Editing a nanobody against a Lactobacillus LysR-type protein

The target is an HTH lysR-type domain-containing protein from Lactobacillus.

Target sequence: MNDPDIMLNYLETLLKESNFTRAAEHLYISQPYLTQLIKRVEKKLGTTIINRDKVPFTLTESGQIYYQYLEC

Starting nanobody, numbered sequentially along the chain: QVQLVESGGGLVQAGGSLRLSCAASGSIFRIESMGWYRQAPGKQREVVATSYSNGRTKYADSVKGRFTISRDNDKNTVDLQMNNLKPEDTADYYCRALVKLSDGTFGLYWGQGTQVTVSS

Structure prediction before any mutation:
Amino acid sequence: MNDPDIMLNYLETLLKESNFTRAAEHLYISQPYLTQLIKRVEKKLGTTIINRDKVPFTLTESGQIYYQYLEC
Amino acid sequence: QVQLVESGGGLVQAGGSLRLSCAASGSIFRIESMGWYRQAPGKQREVVATSYSNGRTKYADSVKGRFTISRDNDKNTVDLQMNNLKPEDTADYYCRALVKLSDGTFGLYWGQGTQVTVSS
Repeated sequence: MNDPDIMLNYLETLLKESNFTRAAEHLYISQPYLTQLIKRVEKKLGTTIINRDKVPFTLTESGQIYYQYLEC
Repeated sequence: QVQLVESGGGLVQAGGSLRLSCAASGSIFRIESMGWYRQAPGKQREVVATSYSNGRTKYADSVKGRFTISRDNDKNTVDLQMNNLKPEDTADYYCRALVKLSDGTFGLYWGQGTQVTVSS
């Protein structure tokens, strides 16, 4: 079970760093774990949540809906 | 790019008041939310207050009734009026905004922070 506050922290750190390796370092987790976690969320939702095409990373439309859901 | 600039922090006696302000500038299509979080040394960060584009507000339980968030959509600013301050409110306060960009994606932005110190 993923705690919404933990997921918020992961997403925010990932967006702030715009780099999976640096974000994982700040979070004291492995980069493969962070990557798998994002992929699992995207698979469950059936859509991408992070736009990685440019730096800095941004949220997709579905990503911002998910982000605001976690805030509630 | 979007930049957030905070102001209004400082030293205040317990029971006093401060007003924090945050201004967003840059390439902004629409602000989905703006708000404040805080972090004291050795503690986890806490979301203090958020103002959403639909007019809703949300407050941490620890500040309800004492803090008021207000938003000016014309100036892209958010203010936090902090009344009846307590030593426990001592922290770095950061502005945060979720911003819709022209490419249809959403950026999350943070300010550099402003220190609030409440002495007893």

All structures and binding effects here are computed predictions, not experimental measurements.

If we make K58M+R96K+T105L, do we lose affinity? The binder's K58, in CDR2, hydrogen-bonds to the backbone of target E71. In CDR3, R96 forms salt bridges with target E12 and E71 and a hydrogen bond with Y67, while T105 touches target N51 and hydrogen-bonds to T58.

Prediction: No, we gain it, and this mutant becomes the running best. M58 only grazes E71, K96 keeps the arginine's partners, and L105 lies against N51, T58 and T60. The leucine's broader contact may help, but no edit can be credited alone.

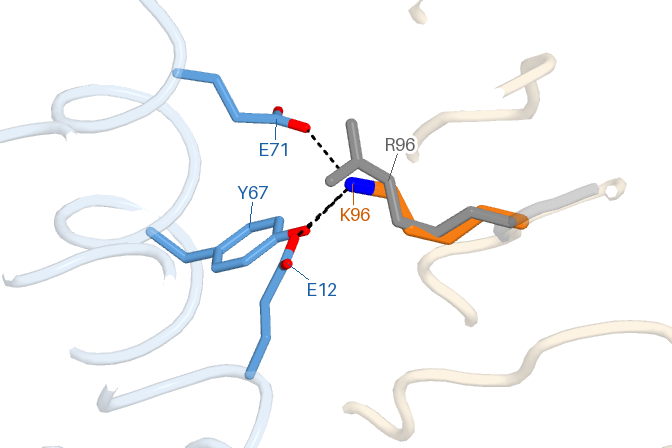
R96K beside target E12, Y67 and E71, with the old side chain gray, the new one orange and target residues blue. In every panel, a dashed line is a polar contact in that particular model; the discussion ignores those that don't recur across predictions.

Can I order Y52S+L105N+F106W without worrying about losing binding? In CDR2, Y52 rests against target Q68 and hydrogen-bonds to E71. L105 covers target N51, T58 and T60. Its neighbor F106 makes a backbone hydrogen bond with target L59 and contacts L59, T60, E61 and Q64.

Prediction: No, binding likely drops. S52 loses touch with the target and N105 retains only N51. W106 keeps the backbone bond and hydrogen-bonds to E61, but gives up T60. The lost packing is a plausible cause.

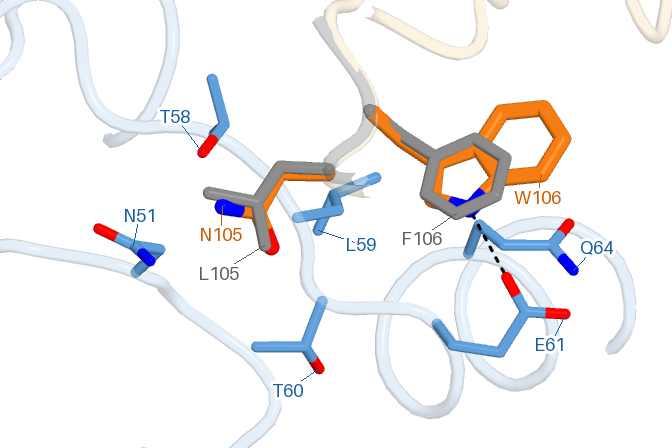
F106W and L105N with target N51, T58, L59, T60, E61 and Q64.

How would N54D change the binder's engagement with the target? N54 sits in CDR2 and makes no lasting contact.

Prediction: It strengthens engagement, and N54D joins the running best. The aspartate makes no lasting contact either, so the contacts do not explain the gain.

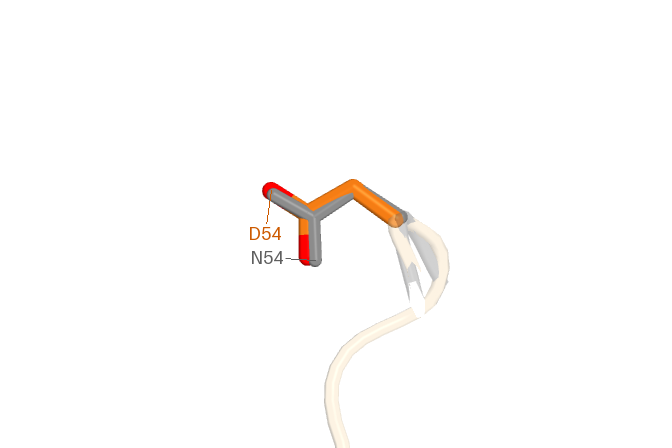
N54D, with no target residue near enough to draw.

If we make F106L, do we lose affinity? This is the CDR3 phenylalanine lying along target L59, T60, E61 and Q64.

Prediction: Yes, affinity falls sharply. Leucine keeps the backbone bond and touches L59 and Q64, but loses T60 and E61, while the binder's L105 slips off target N51 and T60. The phenyl ring probably fits this surface in a way that also seats its neighbor.

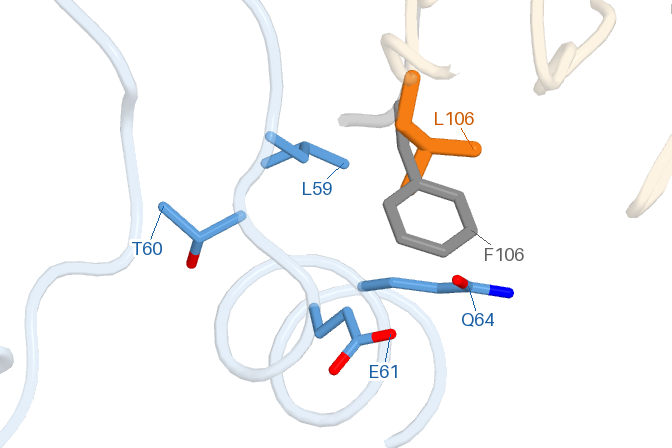
F106L with target L59, T60, E61 and Q64.

Can I order E32D+F106I+L108D without worrying about losing binding? E32, in CDR1, only brushes target Q64 and Q68. F106 lies along target L59 through E61 and Q64, and L108, also in CDR3, contacts target L15 and Y67.

Prediction: No, binding likely drops steeply. The mutant cannot be placed reliably on the target. Removing the ring and putting a charge on a hydrophobic patch could both hurt, though their effects cannot be separated here.

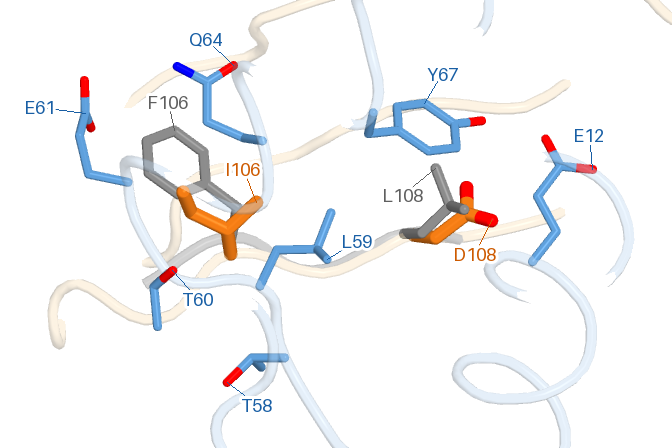
F106I and L108D laid onto the earlier design's pose, near target E12, L59, T60, E61, Q64 and Y67.

How would L108H change the binder's engagement with the target? Here the leucine against target L15 and Y67 is edited alone.

Prediction: It greatly weakens engagement, leaving no trustworthy model of the complex. This patch seems to prefer a nonpolar side chain, which would also fit the result with aspartate.

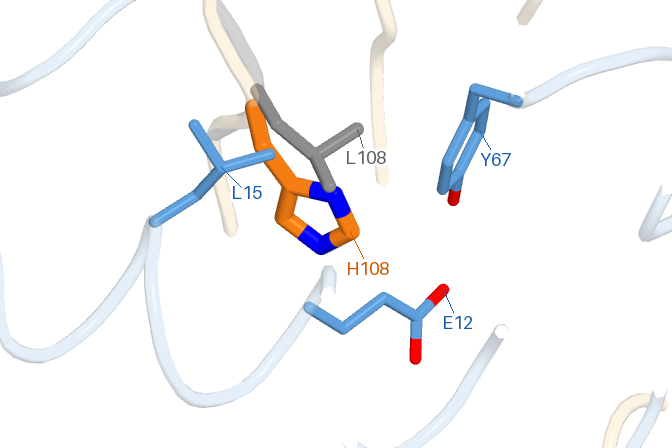
L108H laid onto the earlier design's pose, near target E12, L15 and Y67.

If we make L98Y, do we lose affinity? In the running best, L98 of CDR3 sits against target Y67 and Q68.

Prediction: Yes, affinity falls a long way, and no convincing bound arrangement emerges. Tyrosine may be too bulky for the space beside this target helix.

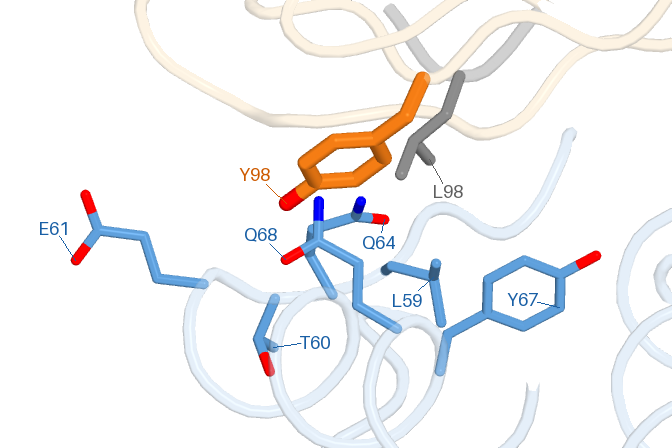
L98Y with target L59, T60, E61, Q64, Y67 and Q68.

Can I order G107L without worrying about losing binding? G107, in CDR3, has no side chain and just skims target T58.

Prediction: Yes, binding should improve, and G107L enters the running best. Leucine settles against target P56 and T58, probably covering loop surface that glycine left open. Elsewhere, the binder's R45 and R56 gain hydrogen bonds to target T13 and Q68 respectively, while its L98 leaves Q68 and its L108 leaves L15.

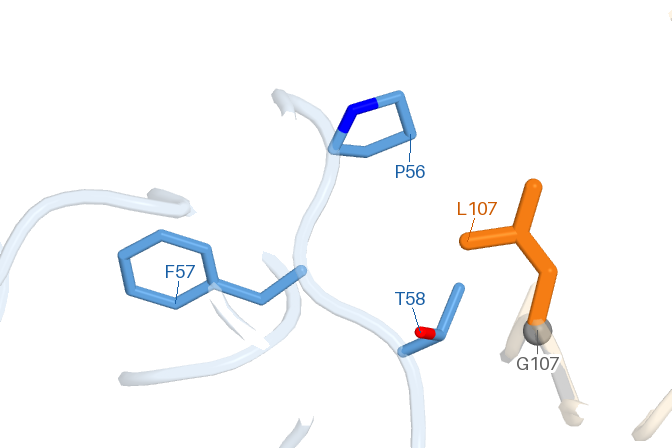
G107L with target P56, F57 and T58.

How would T50V change the binder's engagement with the target? T50, in CDR2, hydrogen-bonds to target E71.

Prediction: It weakens engagement. Valine has a similar shape but no hydroxyl, and it hardly reaches E71. The binder's R45 also loses its bonds to target N9, E12 and T13, although its Y37 picks up E12 and Y67. The hydroxyl likely helps hold the wider polar network in place.

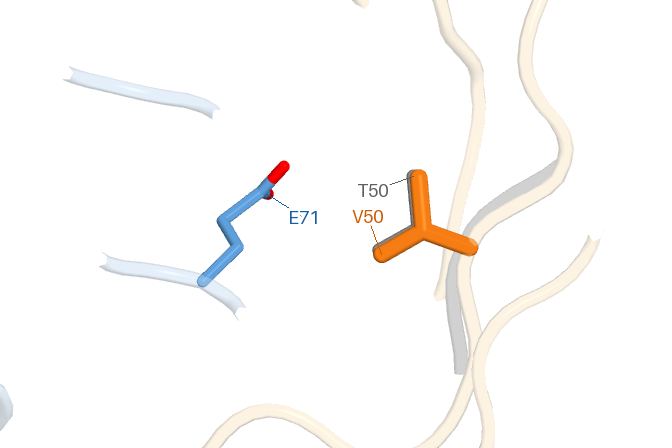
T50V beside target E71.

If we make R56S, do we lose affinity? The binder's R56, in CDR2, hydrogen-bonds to target Q68.

Prediction: No, affinity is about the same, and the running best keeps its arginine. Serine makes no persistent contact, suggesting that this hydrogen bond contributes little.

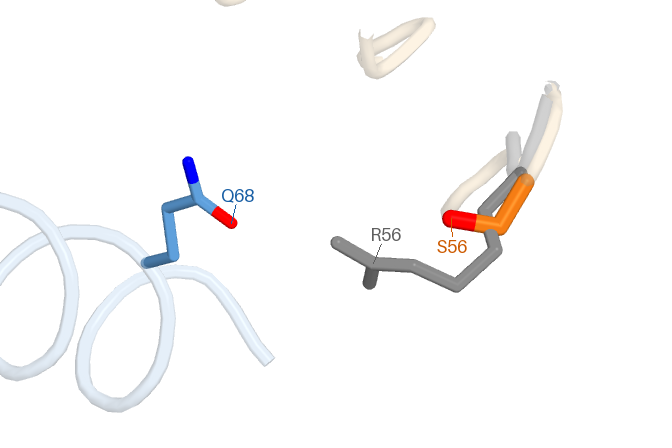
R56S beside target Q68.

Can I order Y52H without worrying about losing binding? Y52 leans on target Q68 and hydrogen-bonds to E71.

Prediction: No, binding likely drops substantially. Histidine touches both residues, but its hydrogen bond goes to Q68. The binder's S33 gains a bond to E71, while its L105 loses target N51 and T60. Tyrosine's longer reach to E71 may help set the angle of the whole binder.

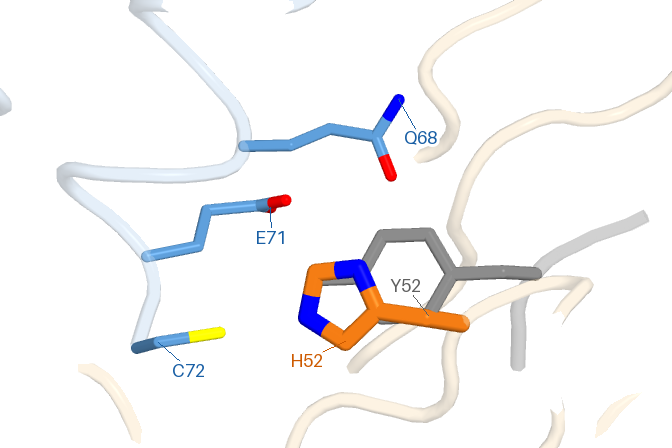
Y52H with target Q68, E71 and C72.

How would R56N change the binder's engagement with the target? This again replaces the arginine bonded to target Q68.

Prediction: It leaves engagement essentially unchanged, and the edit is not carried forward. Like serine, asparagine forms no stable contact, which supports the idea that the bond is dispensable.

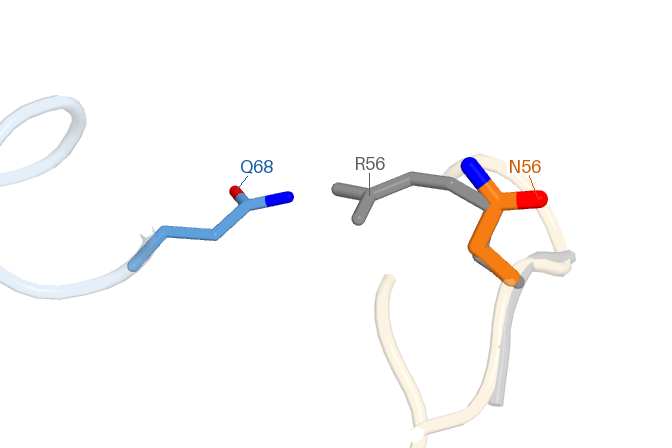
R56N beside target Q68.

If we make M58R, do we lose affinity? The binder's M58 lightly touches target E71 and C72.

Prediction: Yes, affinity falls. Arginine lies against C72 but forms no salt bridge with E71. It may bring a charge that finds no good partner, though the contacts do not settle the cause.

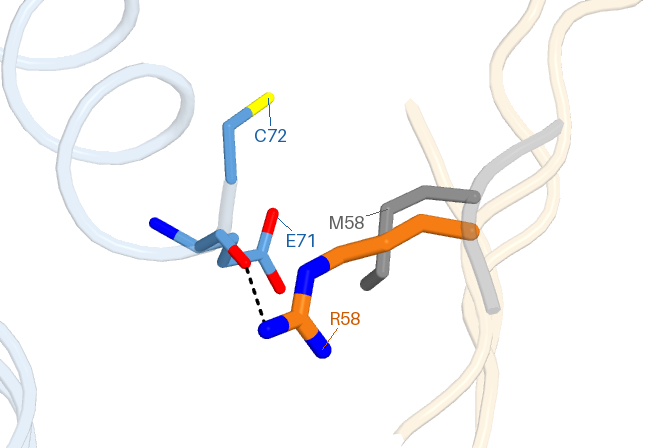
M58R with target E71 and C72.

Can I order S33T+K96R+L105I without worrying about losing binding? S33, in CDR1, has no regular contact. K96 pairs with target E12 and E71 and hydrogen-bonds to Y67, and L105 covers target N51, T58 and T60.

Prediction: No, binding likely drops heavily, with no dependable placement on the target. Each edit is chemically conservative, so shape may matter here, but the responsible edit is unknown.

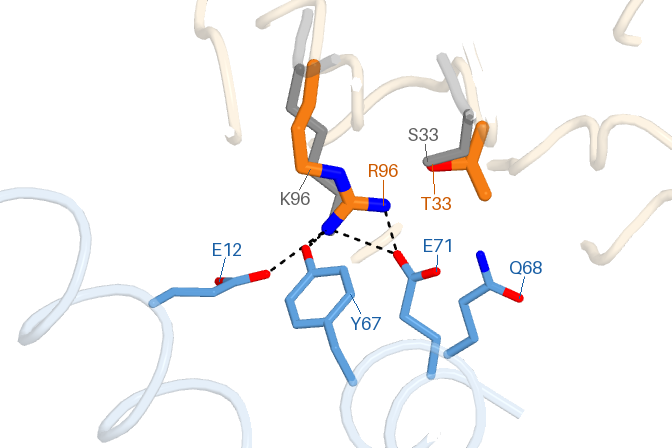
K96R and S33T with target E12, Y67, Q68 and E71.

How would K96R+K100E+L105T change the binder's engagement with the target? K96 links target E12, Y67 and E71, and L105 meets target N51, T58 and T60. K100, also in CDR3, has no consistent partner.

Prediction: It weakens engagement severely, and the bound position is again uncertain. K96R is shared with the previous mutant, but both also replace L105, and the starting design accommodated R96 and T105. The charge reversal at K100 could contribute too.

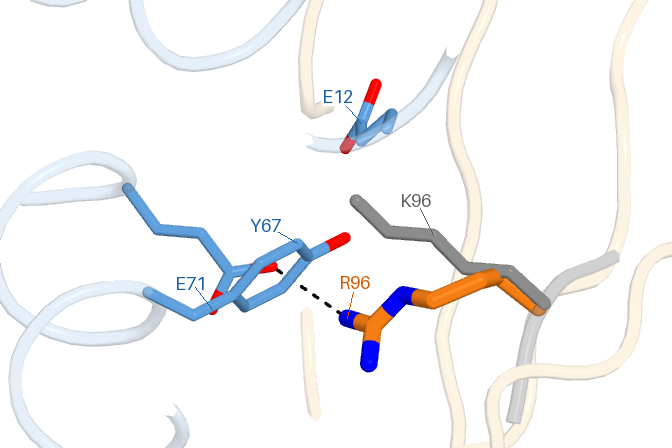
K96R with target E12, Y67 and E71.

If we make Y52G, do we lose affinity? This removes the side chain that meets target Q68 and E71.

Prediction: Yes, affinity falls markedly. Glycine scarcely touches Q68, and the binder's R45 and R56 lose their hydrogen bonds to target T13 and Q68. Together with the serine and histidine mutants, this suggests that tyrosine's ring and hydroxyl work as a unit.

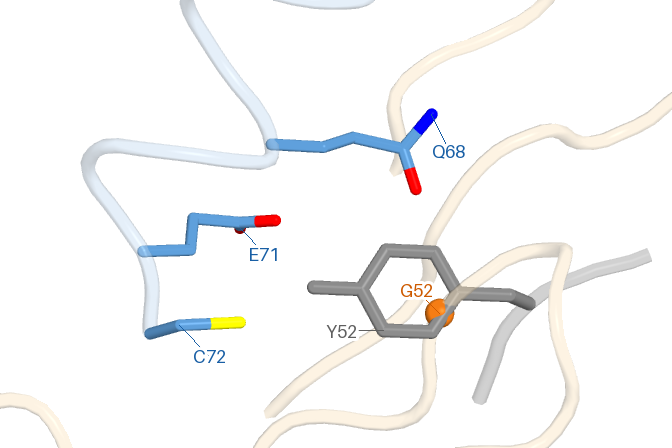
Y52G with target Q68, E71 and C72.

The best design overall carries N54D+K58M+R96K+T105L+G107L. It is predicted to bind far better than the starting nanobody, with a confidently modelled interface.

Final sequence: QVQLVESGGGLVQAGGSLRLSCAASGSIFRIESMGWYRQAPGKQREVVATSYSDGRTMYADSVKGRFTISRDNDKNTVDLQMNNLKPEDTADYYCKALVKLSDGLFLLYWGQGTQVTVSS

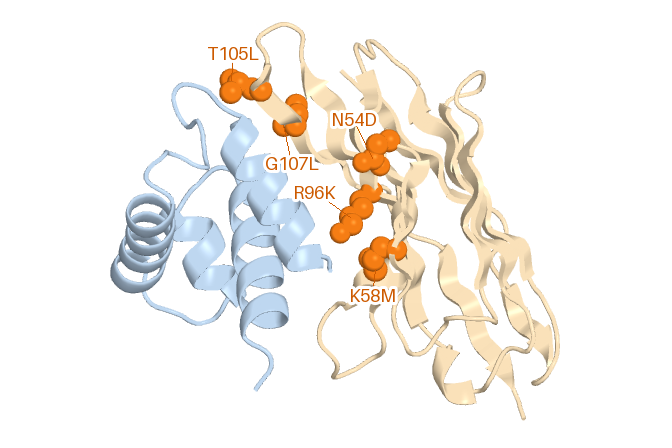
The whole final complex, with the target pale blue, the binder pale orange and side chains that differ from the start as orange spheres.

Against this target, the predictions favor a hydrophobic stretch of CDR3 alongside a polar network. The binder's L105, F106 and L107 cover target N51, P56, T58 through E61, and Q64, with a backbone hydrogen bond to L59. Phenylalanine is preferred at 106, and leucine improves on glycine at 107. The binder's L108 adds nonpolar contact with target Y67, and framework W110 rests against target E12 and K16.

On the polar side, the favored design meets target E12 and E71 with positive charges and hydroxyls. Its K96 bridges both and bonds to Y67, although lysine's advantage over arginine is never isolated. Framework R45 engages target N9, E12 and T13, while T50 and Y52 hydrogen-bond to E71. Binder position 56 tolerates smaller polar residues, and D54 is favored for reasons the contacts do not reveal.

The predictions argue against shrinking the binder's Y52 or F106, removing the hydroxyl at 50, or placing arginine at 58, a bulky ring at 98 or a polar side chain at 108.